User: My target is prefoldin subunit 1 from Micromonas: MAASEESDAMKQFKELQSKYIETTQRNKRLKDIVLKSKQDIHRAALTGTELSNLPEDIPCYEPVGRSFIREPVATIMSKLQDTVKKAGEEIEKAEGQSVHLQKVLNETETNIRELLAANPGLQEELMKNGYVQ

My starting design is a 79-residue minibinder: SLREAIARLLEEYRRLKESGASQEALQRVLDELAQKLIVVMFVDRPPGMSEEDFERLLQAAREARQVIQDAEEEAEESQ

A model of the two together, with the target as the first chain:
Amino acid sequence: MAASEESDAMKQFKELQSKYIETTQRNKRLKDIVLKSKQDIHRAALTGTELSNLPEDIPCYEPVGRSFIREPVATIMSKLQDTVKKAGEEIEKAEGQSVHLQKVLNETETNIRELLAANPGLQEELMKNGYVQ
Amino acid sequence: SLREAIARLLEEYRRLKESGASQEALQRVLDELAQKLIVVMFVDRPPGMSEEDFERLLQAAREARQVIQDAEEEAEESQ
């Protein structure tokens, strides 16, 4: 069935194309979160190693806004451990979501290939037209 | 043709960037390039197209991919 407008196959392709682009962008954001969280863990580990070499009574300062507050080493170590735990949870969550999104991308890719194989006129139209939108 | 559309979009992006166009205008061109790249990713060489013409399409797509990657890196640097 041909309409005076866009064919059903072209509508389906545009939907799959949009889904592919959107899913790719979401997956990229998740990978950025994982990278940043891994950097947070790395920094926390370096700081914790340095603090573990200091006497427990040595004054330490941490930023609070534009200022610093003196904290016991044990409190700073506890905060570092909490940071590592939270970053690890964020990584696990983001990686789980990324695995799911990769499955969606693979399915979308398969659907695009099947759509093109079933509709040779669609491929010809896509190659001929540069889309005026 | 698809190659010609990609070439026009690449030229438009360059022109807009050199003229200091808004980020919104630049992003609209990048979005159109991304849409064209999805097409190139999944099409086979048509029977009526020479290998030379198809290779020209693939080259334009590679350039478009690089332009998008460079734009993403610039955005990350400004964060």

Where do they meet?

Advisor: Binder helix 2 lays I38, V39, M41 and F42 across a helical target surface that includes F13, Q17, Y20, I21, I112 and L126. Binder L2, V43, P46, M49 and L57 gather around target M127. All structures and binding effects here are computed, not measured.

User: Can I order S1D+L2T+M49F without risking binding?

Advisor: No, predicted binding drops sharply. Binder L2 and M49 originally touch target M127, while S1 grazes it. The mutant has no reliable pose, so contacts cannot single out a responsible swap.

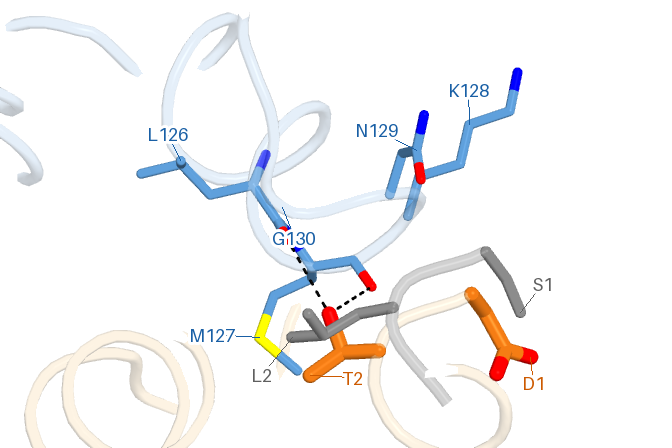
S1D and L2T near target M127 and K128, with old side chains gray, new ones orange and target residues blue. These views use one predicted model apiece and draw its polar contacts as dashes; the discussion ignores those that don't recur across predictions.

User: How would you classify S1D alone?

Advisor: Predicted binding is essentially unchanged. The binder's first residue gains a backbone hydrogen bond to target K128 without benefit. This suggests the previous loss involves L2T, M49F or both. The starting design stays.

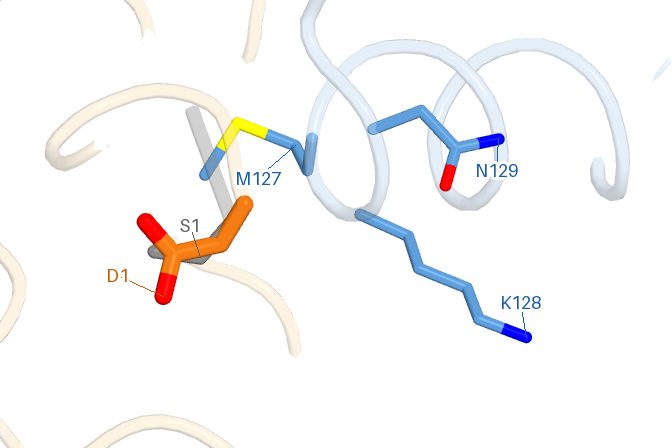
S1D beside target M127, K128 and N129.

User: How does I38F fare against the start?

Advisor: It fares worse in the prediction. On helix 2, isoleucine rests against target Q17, Y20 and I21. Phenylalanine reaches F13 and I112 but leaves I21, and binder Q35 loses its packing against target Q17. The ring may be too bulky to seat well.

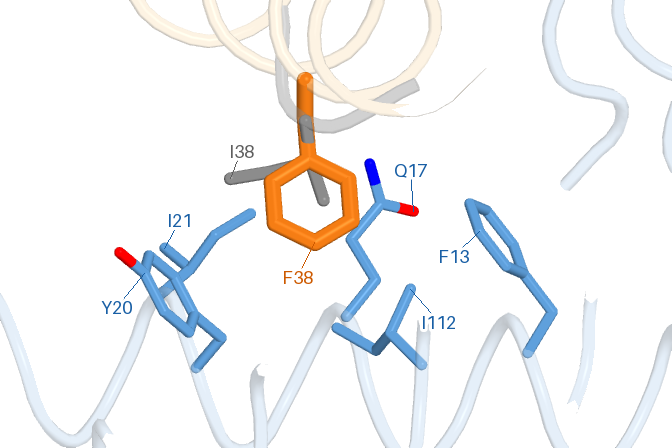
I38F among target F13, Q17, Y20, I21 and I112.

User: If the design acquires D44R, which way does binding move?

Advisor: Upward, by prediction, making this the best design so far. Either loop residue hydrogen-bonds through its backbone to target Q123, and binder L57 loses contact with target M127. The charge reversal may help, but the contacts don't explain the gain.

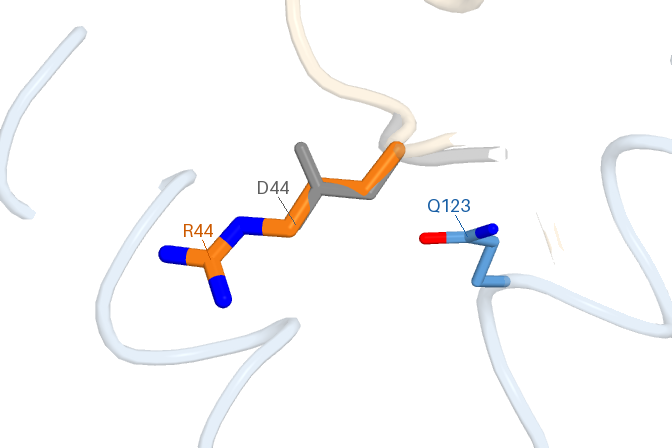
D44R beside target Q123.

User: Can I add V39T without losing binding?

Advisor: No, expect a large drop. Valine on helix 2 nestles against target F13 and L126. Threonine keeps L126 and hydrogen-bonds to Q17, but loses F13. Since the two are similar in size, the hydroxyl probably suits this greasy spot poorly.

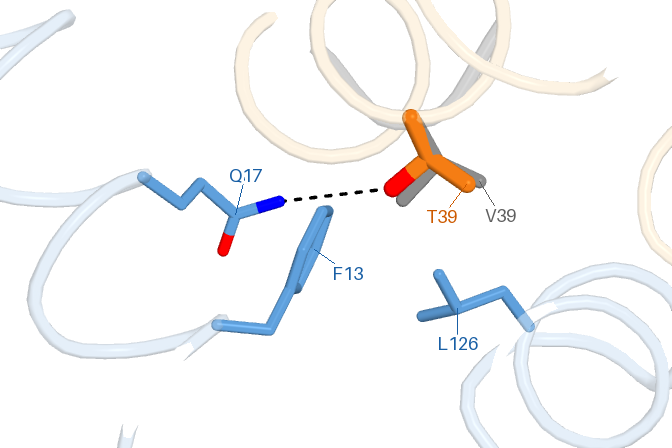
V39T among target F13, Q17 and L126.

User: Does S1N increase binding, decrease it or leave it unchanged?

Advisor: It is predicted to leave it about unchanged. In the best design so far, S1 shares a backbone hydrogen bond with target K128, whereas asparagine only brushes that region. The bond appears dispensable, and serine stays.

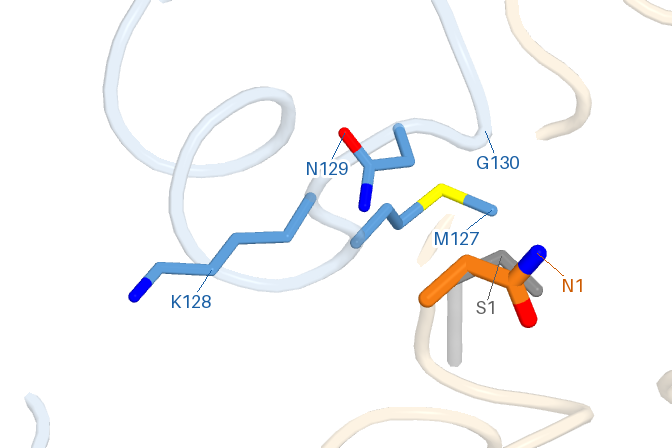
S1N near target M127, K128 and N129.

User: How does K36N compare with the best design so far?

Advisor: About equally in modelled binding, so it isn't kept. This helix 2 position shifts its packing and hydrogen bond from target G130 to Y131. Both bonds go to the target's backbone, apparently an even trade.

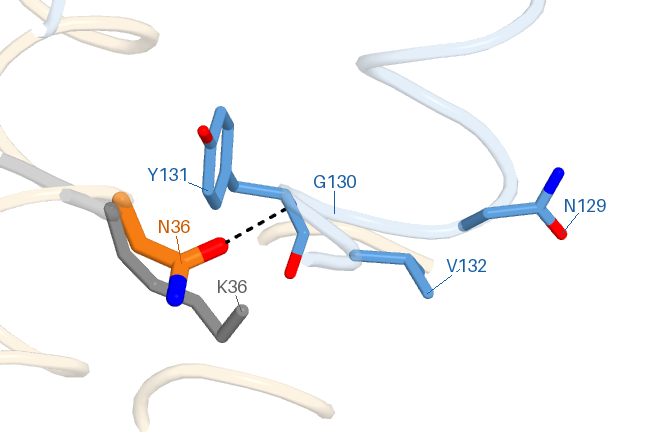
K36N beside target G130 and Y131.

User: Where would L2K+A34E+F54Y take binding?

Advisor: Far downward, by prediction, with no dependable pose. Beforehand, binder L2 and F54 touch target M127, and A34 grazes target I21. Adding charge or polarity beside these nonpolar residues may be costly, but no swap is isolated.

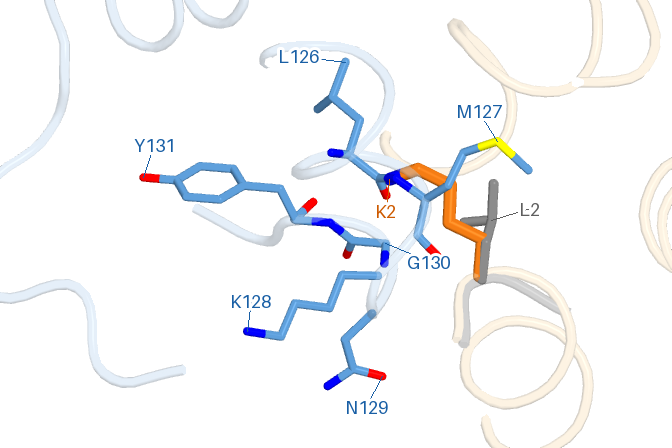
L2K, overlaid on the earlier design's pose, near target M127 and G130.

User: Is I38V safe to order?

Advisor: Yes, binding is expected to improve, and this mutant becomes the best design so far. Valine keeps target Q17 and I21 while releasing Y20. Together with I38F, this suggests that a smaller nonpolar side chain lets helix 2 settle better.

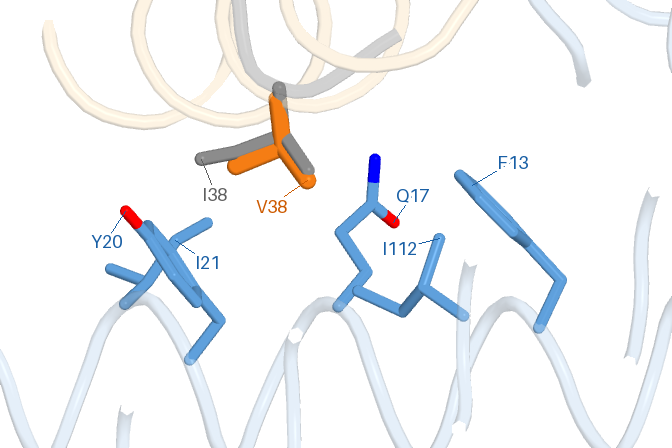
I38V near target Q17, Y20 and I21.

User: How would you classify V39F?

Advisor: Predicted binding is greatly decreased. Phenylalanine retains target F13 and L126 and adds L116, Q123 and M127. Touching more need not mean fitting better: the ring plausibly overfills the space valine occupies.

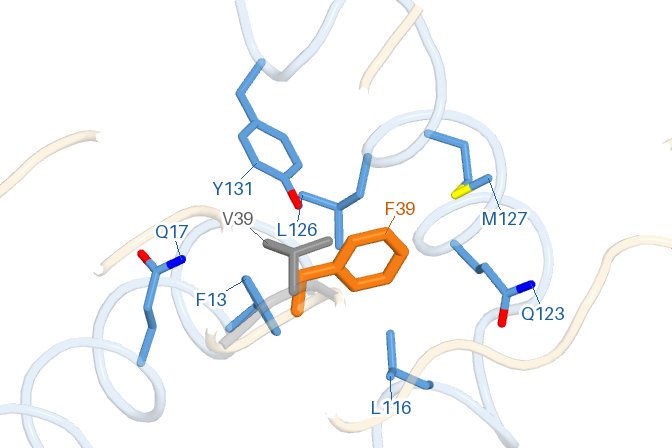
V39F among target F13, L116, Q123, L126 and M127.

User: How does E76H fare?

Advisor: About equally in the prediction, so glutamate stays. On helix 3, it forms a salt bridge with target K28 but sits near the negative D32. Histidine merely skims D32, so losing an attraction and a repulsion may cancel out.

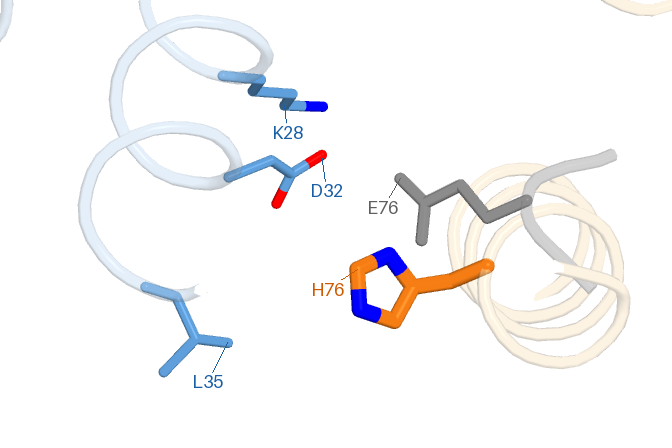
E76H near target K28 and D32.

User: Suppose the design acquires A34R+K36S+M41K. Which way does binding go?

Advisor: Upward, as modelled, and all three helix 2 swaps carry forward. R34 rests on target I21, which alanine hardly reaches. S36 gives up target G130, and K41 lies against target Y20 as methionine does. Binder V38 and F42 also gain Y20, and binder E72 gains target K28. Arginine and lysine have long carbon stems that can cover nonpolar surfaces, though no single swap can take credit.

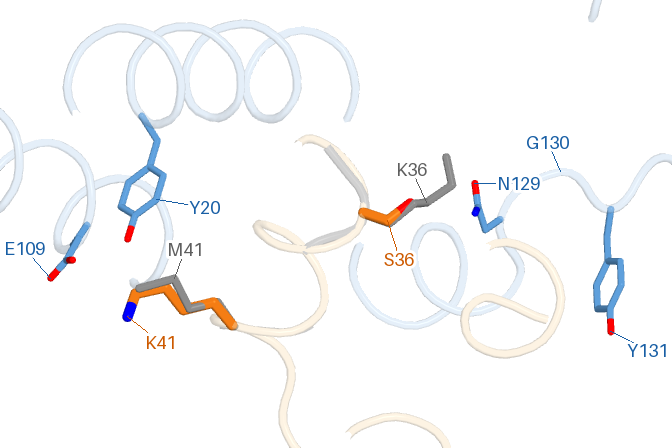
K36S and M41K with target Y20, E109 and G130.

User: Can I add V39I without worrying about binding?

Advisor: No, predicted binding drops. Isoleucine keeps target F13 and L126 and adds L116. Binder K41 and F42 stop packing against target Y20, although K41 gains a hydrogen bond to it and a salt bridge with target E109. Even one extra carbon seems to disturb the fit.

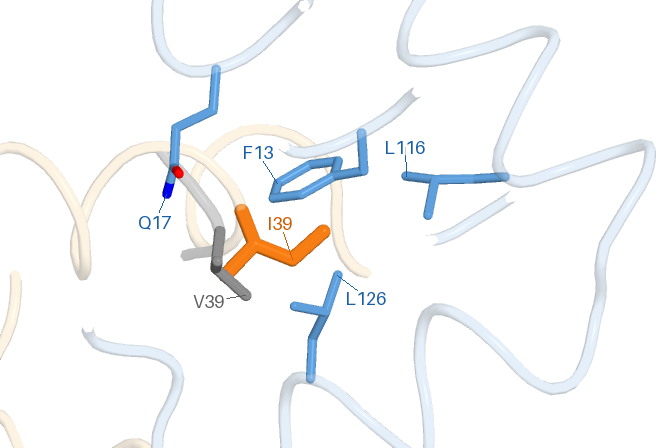
V39I among target F13, L116 and L126.

User: How would you classify A5V+L10I+E32Q?

Advisor: Essentially unchanged in computed binding, so it isn't kept. None of the original residues holds a steady target contact. V5 on helix 1 now reaches target G130 and V132, Q32 on helix 2 also reaches V132, and I10 stays clear. These contacts with the target's tail seem to add little.

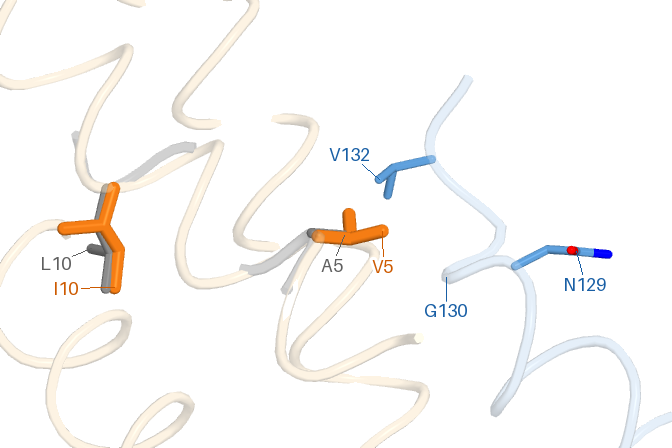
A5V and L10I with target N129, G130 and V132.

User: How does E32Q alone compare?

Advisor: It is predicted to fare about equally, so glutamate stays. Binder Q32 and L9 pick up target V132, while binder E72 loses target K28. Again, reaching the tail brings no evident net benefit.

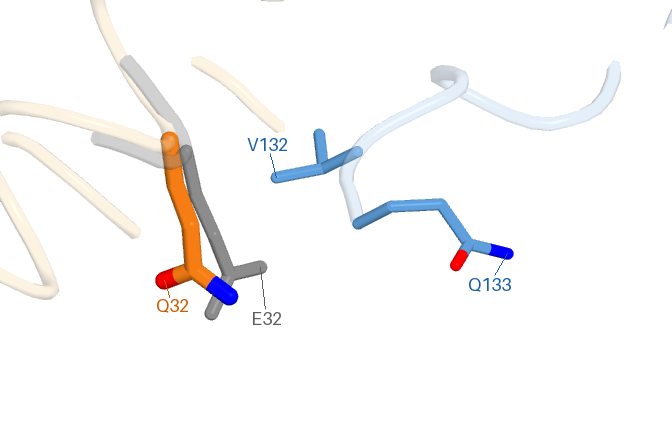
E32Q beside target V132 and Q133.

User: Which way would R34Y+V39I+K41N move binding?

Advisor: Steeply downward, by prediction. Y34 keeps target I21, I39 adds target L116, and N41 trades packing against target Y20 for a hydrogen bond. Binder Q35 shifts its packing from target Q17 to I21. V39I alone costs less, so one or both other swaps probably contribute.

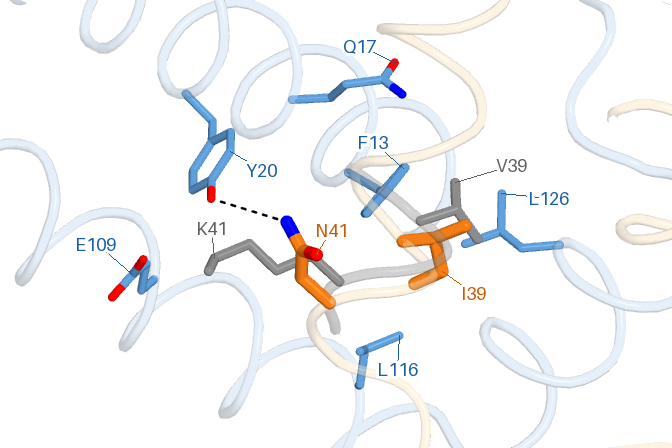
V39I and K41N with target F13, Y20, L116 and L126.

User: Can I order D31L+F54W+E73A without losing binding?

Advisor: Yes, binding is expected to hold steady, though the mutant isn't kept. None of these positions steadily engages the target beforehand. L31 on helix 2 now grazes target I21. On helix 3, W54 grazes target M127 and A73 stays clear. Such light contacts probably contribute little.

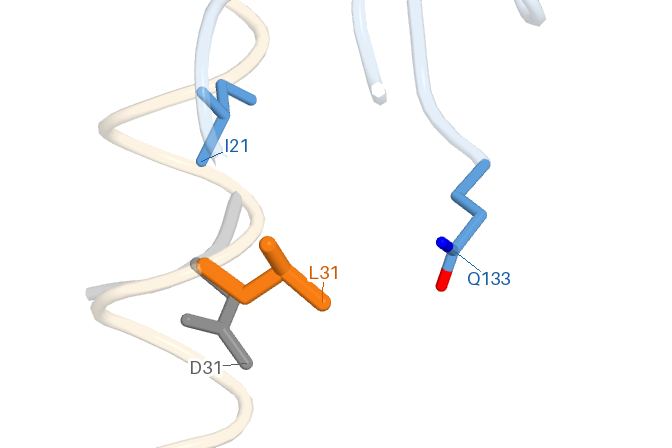
D31L with target I21 and Q133.

User: Which design is best overall?

Advisor: The one carrying A34R+K36S+I38V+M41K+D44R, predicted to bind far better than the start, with a confidently modelled interface: SLREAIARLLEEYRRLKESGASQEALQRVLDELRQSLVVVKFVRRPPGMSEEDFERLLQAAREARQVIQDAEEEAEESQ

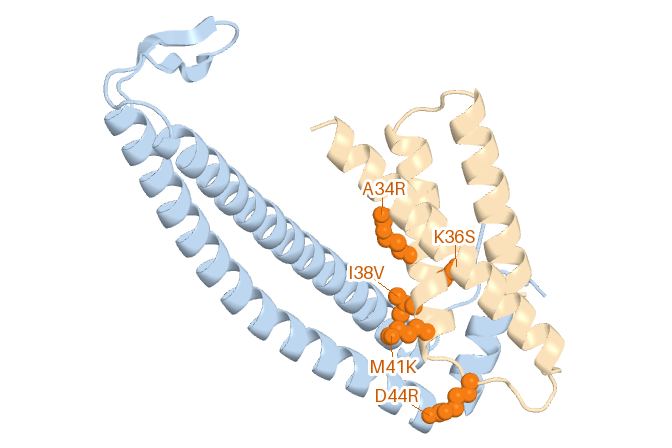
The final complex, with the target pale blue, the binder pale orange and changed side chains as orange spheres.

User: What does this target want from a binder?

Advisor: The predictions favor compact nonpolar residues on helix 2: V38 against target Q17, Y20 and I21, and V39 against target F13 and L126. They also favor R44 in the loop and, as a set with S36, long-stemmed R34 and K41 over target I21 and Y20.

The modelled interface also rests on binder Q35 at target Q17, aromatic F42 at target Y20, E109, I112 and R113, and nonpolar L2, V43, P46 and M49 around target M127, though none of these is swapped alone.

The predictions argue against an aromatic ring at binder position 38, extra bulk or polarity at 39 and, less certainly, polar replacements for L2. Extra contacts with the target's tail offer little predicted gain.